Researcher: The starting design is a minibinder against a fungal SCP2 domain-containing protein.

Target: MSVSVDGFKSSLAFSQLKVGIDGLSATEKQAMVKQTGAVFEFLVKNAAGAQQAWTLDLKNQAGLTLEKGEVTKEAGAKPDITISVKDEDFVALAQGKLNGQKAFMSGKIKVKGAVMLATSKYN

Starting binder: MFFKSKFKKKEKEIKKIVYILIQILLKIIARVLKKARKKPDSTTRERLLSIYNMLKSLFSALEDNEEAREEMKEILDEIKDLIEKIE

Structure prediction before any mutation:
């Protein structure tokens, strides 16, 4: 139930997102799954060198879910996209203190994988 | 390596992720704002501000389009005004 992990400042942002997601209706969640059809893994590294994953699942028909842990541990499935970031940078992004495009261009956010979304706007 | 073609490909994938996260956050903030009108509590302002700041960061990743930039500014300004009205 909780997605908070000791030692990770990002836990607050993920917990707030989890609460929000769990508050959405089944219809809203199913619509997002149908639109997206992808599994996103957030891989966060803290100042102590520890690494923690959070998985945002919009593919596997359980509805839209956010859980702590790697995809392979939870579902036996591979994520479509892995987003890697430092804990402090993720927090700065979540606080609006770090520009998202600039963070990507400077290498603070690393992306592995590709996804074909149902929306044609960004394919 | 003078061309940014490989960065542009990765930037396109980032924009897809950003768009989906924005849609999720917009749905969430609409529900939180509706609840705040009925029962404001001590954590509601902090939660709304956190979501607003996340949206602001995500919108910045899509700033390549002037029309989209103006629409995003209007959405962010409306959300900020609503947050400021919460006592």
């Amino acid at each position: 139930m909780s997605v908070s992990v000791d030692g990770f400042k990002s836990s607050l942002a993920f917990s707030q997102l989890k609460v929000g997601i769990d508050g959405l209706s089944a219809t809203e969640k199913q619509a997002m799954v149908k639109q997206t059809g992808a599994v996103f893994e957030f891989l966060v590294k803290n100042a102590a060198g520890a690494q923690q994953a959070w998985t945002l699942d919009l593919k596997n028909q359980a509805g839209l879910t956010l859980e702590k842990g790697e995809v392979t541990k939870e579902a036996g499935a591979k994520p479509d996209i892995t987003i890697s970031v430092k804990d402090e940078d993720f927090v700065a992004l979540a606080q609006g203190k770090l520009n998202g495009q600039k963070a990507f261009m400077s290498g603070k956010i690393k992306v592995k994988g590709a996804v074909m979304l149902a929306t044609s706007k960004y394919n | 390596m003078f061309f940014k073609s490989k960065f542009k490909k990765k930037e396109k994938e980032i924009k897809k992720i950003v768009y989906i996260l924005i849609q999720i956050l917009l749905k969430i903030i609409a529900r939180v704002l509706k609840k705040a009108r009925k029962k404001p509590d001590s954590t509601t302002r902090e939660r709304l501000l956190s979501i607003y700041n996340m949206l602001k960061s995500l919108f910045s990743a899509l700033e390549d389009n002037e029309e989209a930039r103006e629409e995003m500014k209007e959405i962010l300004d409306e959300i900020k005004d609503l947050i400021e009205k919460i006592e």

How does it sit?

Modeller: Binder helix 1 lays Ile17, Ile20, Leu21 and Ile24 against a largely hydrophobic surface including target Phe40, Phe42, Leu58 and Leu117. Helix 2 adds hydrogen bonds through its serines. These structures and binding effects are computed, and none is measured.

Researcher: Binder Ile24 contacts target Met32, Leu56, Leu58 and Leu64; Ile28 contacts target Gly20 and Leu24. What happens with I24L and I28A?

Modeller: Predicted binding deteriorates. The leucine shifts toward target Leu17 and Ile21, keeping Met32, and the alanine meets Val19. Leaving the leucine cluster probably costs hydrophobic burial.

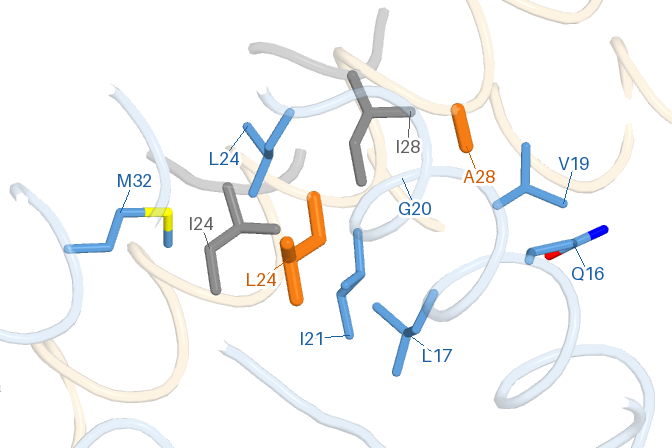
I24L and I28A near target Leu17, Val19, Ile21 and Met32, with old side chains gray, new ones orange and target residues blue. In every panel, a dashed line is a polar contact in that particular model; the text goes by what most predictions agree on, which may be fewer bonds.

Researcher: Binder Glu11 touches target Phe104, Ser50 hydrogen-bonds to Gln16, and Ser57 to the Leu93 and Leu98 backbone. How do E11I, S50L and S57V affect binding?

Modeller: Very negatively, in the prediction. No reliable pose emerges. Losing the serine hydroxyls may leave their partners unsatisfied.

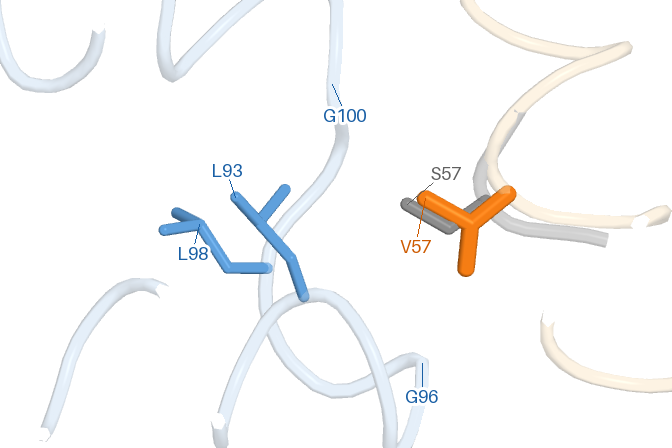
S57V beside target Leu93, Leu98 and Gly100.

Researcher: Would I28Y with D64Q improve on the running best? Binder Ile28 lies against target Gly20 and Leu24, while Asp64 has no steady contact.

Modeller: No, a large predicted setback, with uncertain placement. Tyrosine may be too bulky against the target helix.

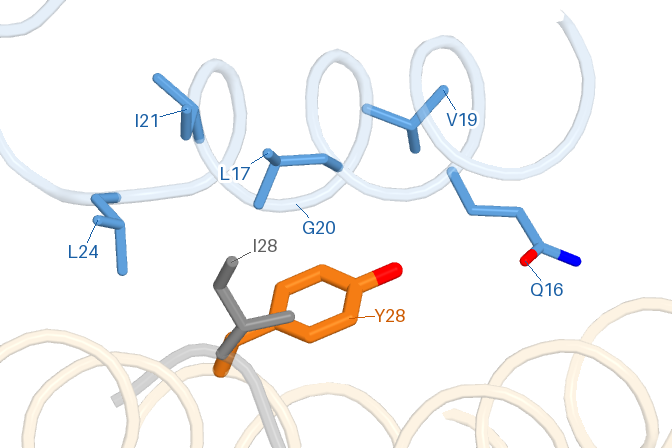
I28Y laid onto the earlier pose, near target Gly20 and Leu24.

Researcher: Binder Leu25 grazes target Leu17, near Ile28's patch. True or false: L25M with I28K changes binding very little.

Modeller: False; predicted binding deteriorates sharply, without a convincing pose. Burying lysine's charge there could be costly.

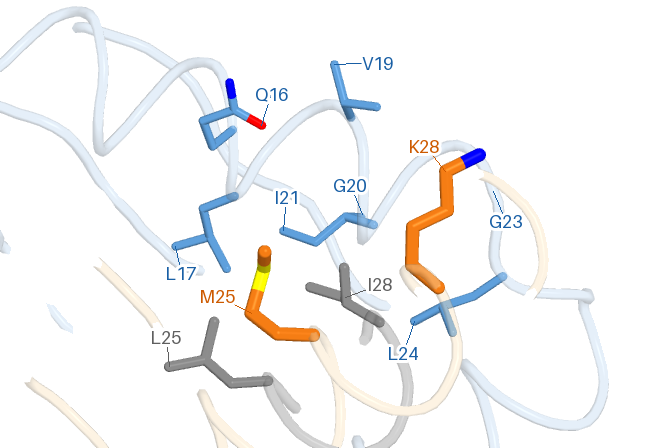
L25M and I28K near target Leu17, Gly20 and Leu24.

Researcher: Binder Lys12 hydrogen-bonds to target Asn123's backbone, and Ile20 contacts Thr36 and Leu117. What happens with K12Q and I20T?

Modeller: Binding probably deteriorates, and the pose becomes doubtful. Smaller, more polar threonine may cover Leu117 poorly.

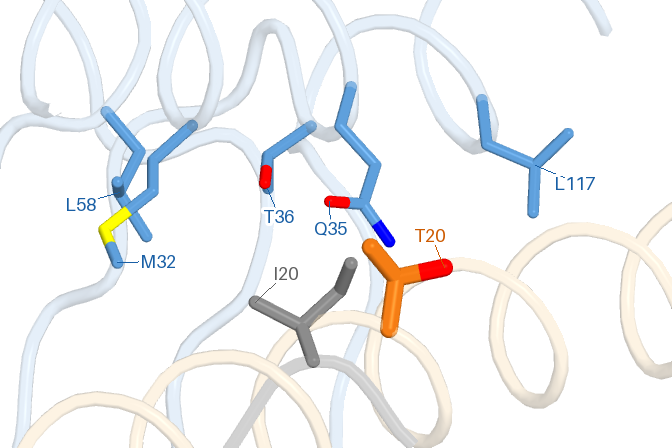
I20T near target Thr36 and Leu117.

Researcher: How is binding affected by K12Q, I51W and A61L? Binder Lys12 holds target Asn123, Ile51 lacks steady contact, and Ala61 brushes Gly100 and Gln101.

Modeller: Positively, as modelled; this becomes the running best. Gln12 lets go, Trp51 skims target Gln16 and Leu17, and Leu61 reaches Gln101 and Phe104. Extra hydrophobic coverage may help, though credit can't be divided. K12Q's presence here makes I20T the likelier liability earlier.

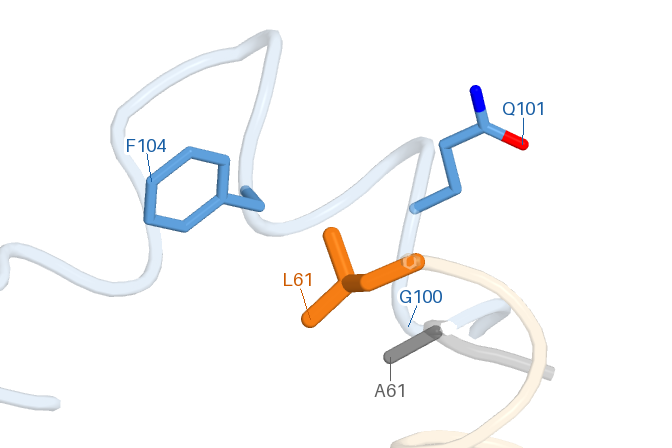
A61L beside target Gly100, Gln101 and Phe104.

Researcher: Binder Ile20 now contacts target Val115 and Leu117; Ile28 contacts Leu17, Gly20 and Ile21. Would I20Y with I28Y be an improvement?

Modeller: No, a major predicted setback, with no dependable placement. The rings may crowd sites suited to isoleucine.

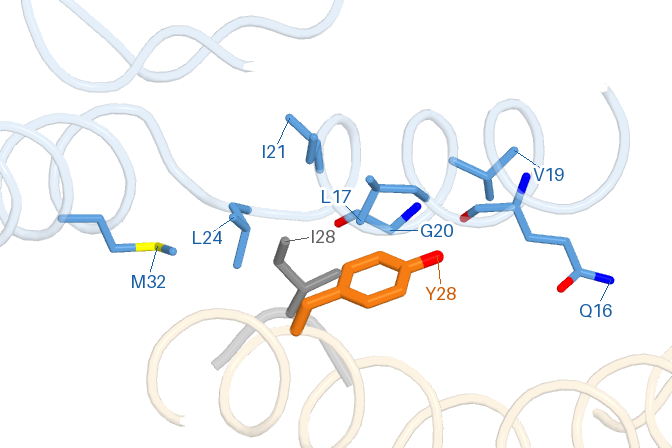
I28Y laid onto the earlier pose, near target Leu17, Gly20 and Ile21.

Researcher: Binder Ile17 touches target Ile81 and Val111, Ile20 touches Val115 and Leu117, and Ile24 touches Met32, Phe40 and Leu58. True or false: I17V, I20N and I24Q together change little.

Modeller: False; predicted binding falls steeply and no pose is trustworthy. The amides would probably shed water without finding hydrogen-bond partners.

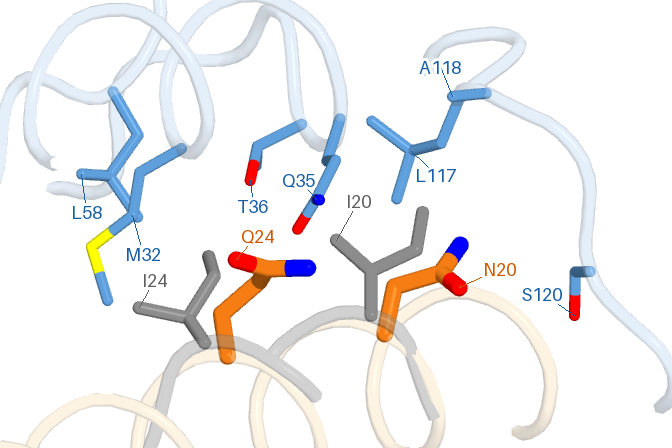
I20N and I24Q near target Met32, Thr36, Leu58 and Leu117.

Researcher: Binder Phe2 has no steady contact, and Lys27 rests on target Met32. What happens with F2V and K27Q?

Modeller: Binding probably deteriorates greatly. Gln27 keeps Met32 and Val2 stays clear. Contacts elsewhere come and go, without clearly explaining the drop.

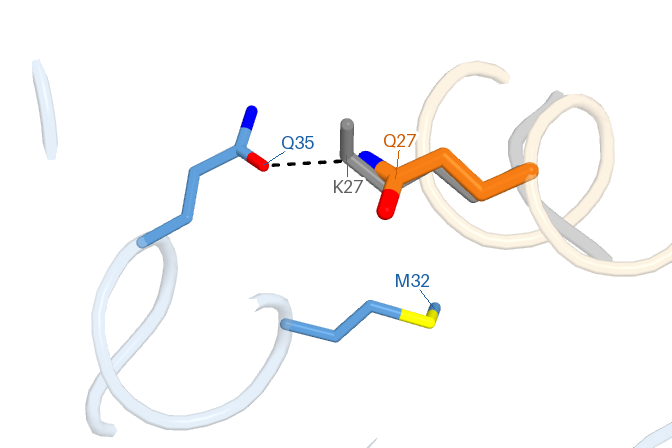
K27Q beside target Met32 and Gln35.

Researcher: Binder Ile24 sits against target Met32, Phe40 and Leu58, and Leu61 against Gln101 and Phe104. How do I24W and L61H affect binding?

Modeller: Very negatively, by prediction, leaving the pose unresolved. Tryptophan may overfill its site, and histidine may suit Phe104 less than leucine does.

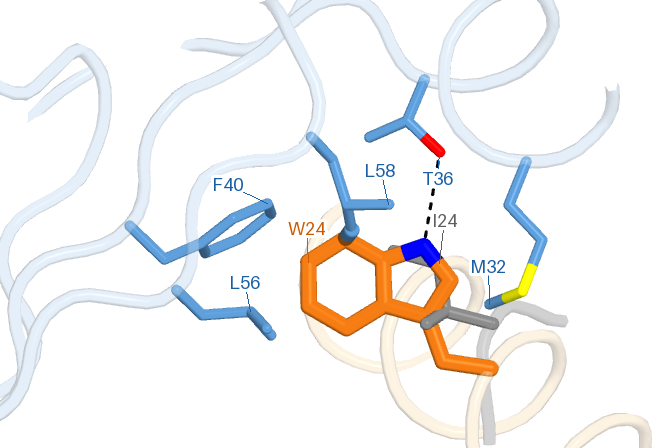
I24W near target Met32, Phe40 and Leu58.

Researcher: Would F2A with R47L beat the running best? Binder Phe2 is off the interface, and Arg47 touches target Gln16.

Modeller: No, a large predicted setback. Leu47 keeps Gln16, while binder Asn53 loses its hydrogen bond to target Ala94. Both designs replacing Phe2 fare badly, so it may matter indirectly, but contacts don't show how.

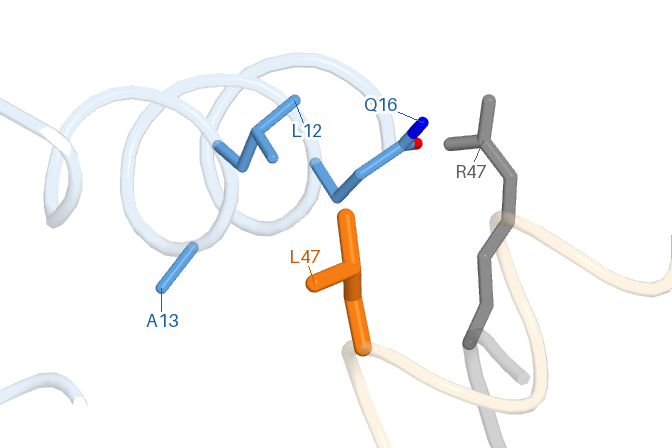
R47L near target Ala13 and Gln16.

Researcher: Binder Lys10 now lacks steady contact, and Ile17 meets target Ile81 and Val111. True or false: K10D with I17W changes little.

Modeller: False; predicted binding improves, and both mutations carry forward. Trp17 lies against target Phe40, Phe42 and Ile83, Asp10 touches Val111, and binder Phe7 gains Phe104 and Met105. The indole plausibly fills an aromatic pocket, though its contribution isn't isolated.

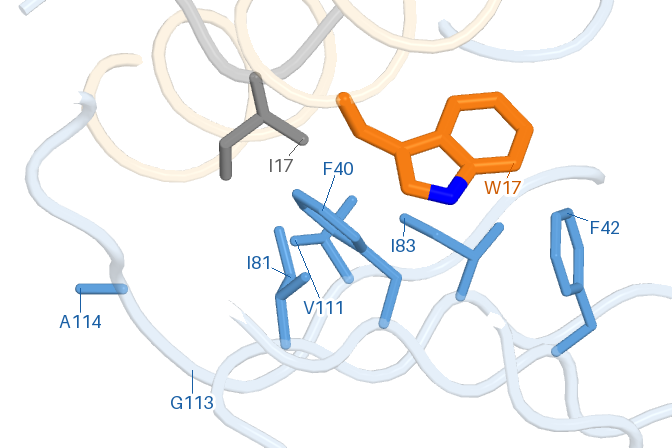
I17W among target Phe40, Phe42, Ile83 and Val111.

Researcher: Binder Lys16 contacts target Val115 and Leu117, and Arg47 now contacts Val19. What happens with K16F and R47L?

Modeller: Binding probably stays level, so the running best stands. Phe16 only grazes target Thr36, Phe40 and Ile81; Leu47 touches Gln16 and Val19. Neither positive charge seems essential here.

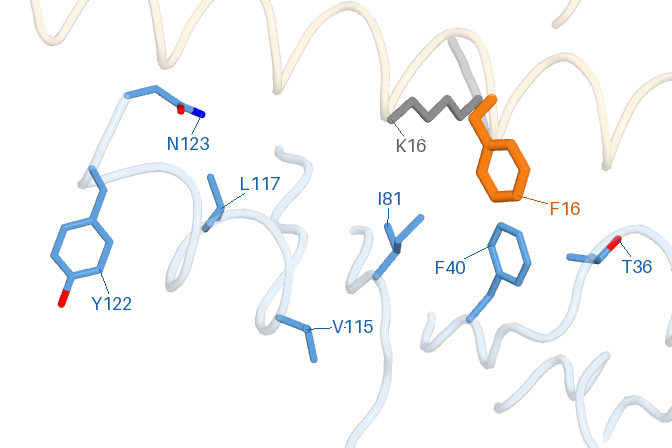
K16F near target Thr36, Phe40, Ile81 and Leu117.

Researcher: How is binding affected by K9R and K16V? Binder Lys9 brushes target Gly113 and Ala114, and Lys16 lies along Val115 and Leu117.

Modeller: Very negatively, as computed. Arg9 has no steady contact and Val16 moves to target Thr119. Short, branched valine may support the helix less well than lysine or phenylalanine, although K9R could contribute.

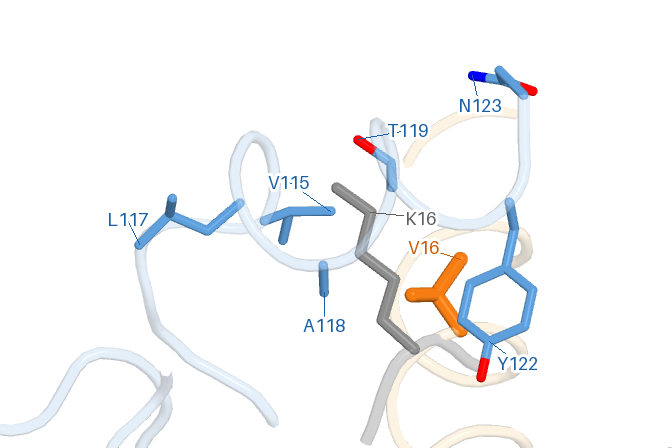
K16V near target Val115, Leu117 and Thr119.

Researcher: Binder Leu21 touches target Phe42, and Asn53 touches Gln95. Would L21Y with N53H improve our hit?

Modeller: Yes, a predicted improvement and the new running best. Tyr21 spans target Phe42 and Leu17, His53 adds Gly96, and binder Met54 gains Phe90 and Leu93. The larger rings may fill spare room.

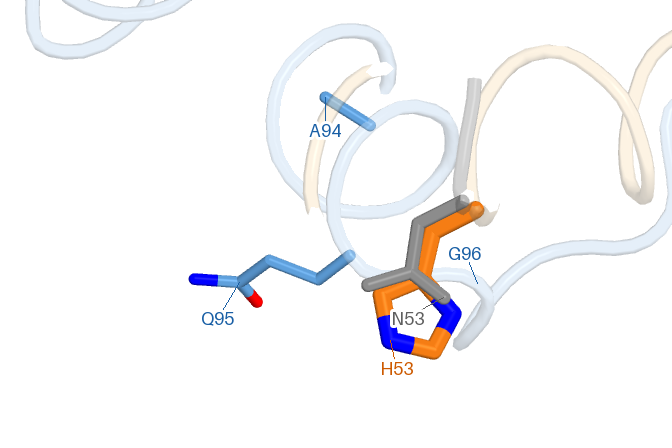
N53H beside target Ala94, Gln95 and Gly96.

Researcher: Binder Ile14 contacts target Phe104 and Ile109; His53 contacts Gln95 and Gly96. True or false: I14L with H53N changes little.

Modeller: True, in the prediction, and neither is kept. Leu14 adds target Val111, and Asn53 retains both contacts. That hints Tyr21 mattered more than His53, unless Leu14 offsets a loss.

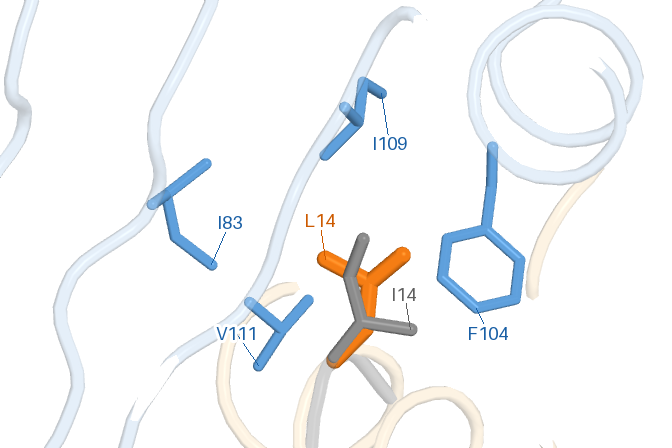
I14L among target Phe104, Ile109 and Val111.

Researcher: What happens with I14L and Q23R? Binder Ile14 has those same partners, and Gln23 rests on target Met32.

Modeller: Binding probably deteriorates severely. Leu14 again adds target Val111, while Arg23 trades Met32 for a hydrogen bond to Gln35. Binder Glu13 loses its bond to target Val115's backbone. Since I14L was tolerated before, arginine is the likelier cause, perhaps by shifting the helix.

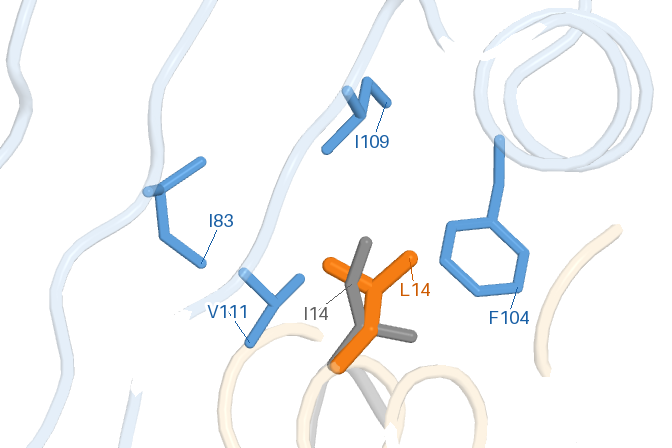
I14L near target Ile83, Phe104, Ile109 and Val111.

Researcher: Which design is best overall?

Modeller: The one carrying K10D, K12Q, I17W, L21Y, I51W, N53H and A61L, predicted to bind far better than the start, with a confidently modelled interface.

Final binder: MFFKSKFKKDEQEIKKWVYIYIQILLKIIARVLKKARKKPDSTTRERLLSWYHMLKSLFSLLEDNEEAREEMKEILDEIKDLIEKIE

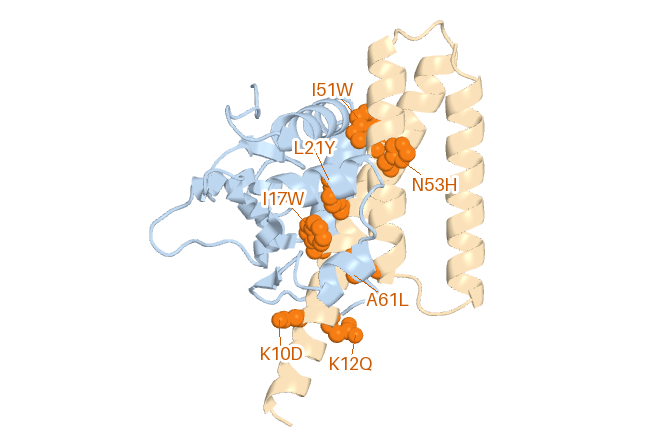
The final complex, target pale blue and binder pale orange, with side chains that differ from the start as orange spheres.

Researcher: What does this target want from a binder?

Modeller: The predictions favor a hydrophobic helix 1 face with side chains matched to each site. That means aromatics at binder positions 17 and 21, near target Phe42, isoleucines at 20, 24 and 28, and isoleucine or leucine at 14. On helix 2, they favor Trp51 against target Gln16 and Gly20, Leu61 against Phe104, and serines at 50 and 57 for hydrogen bonding.

They disfavor polar, smaller or aromatic replacements across 20, 24 and 28, and more tentatively valine at 16, arginine at 23 and replacing Phe2. Because the mutations come in groups, each single-position preference remains an inference.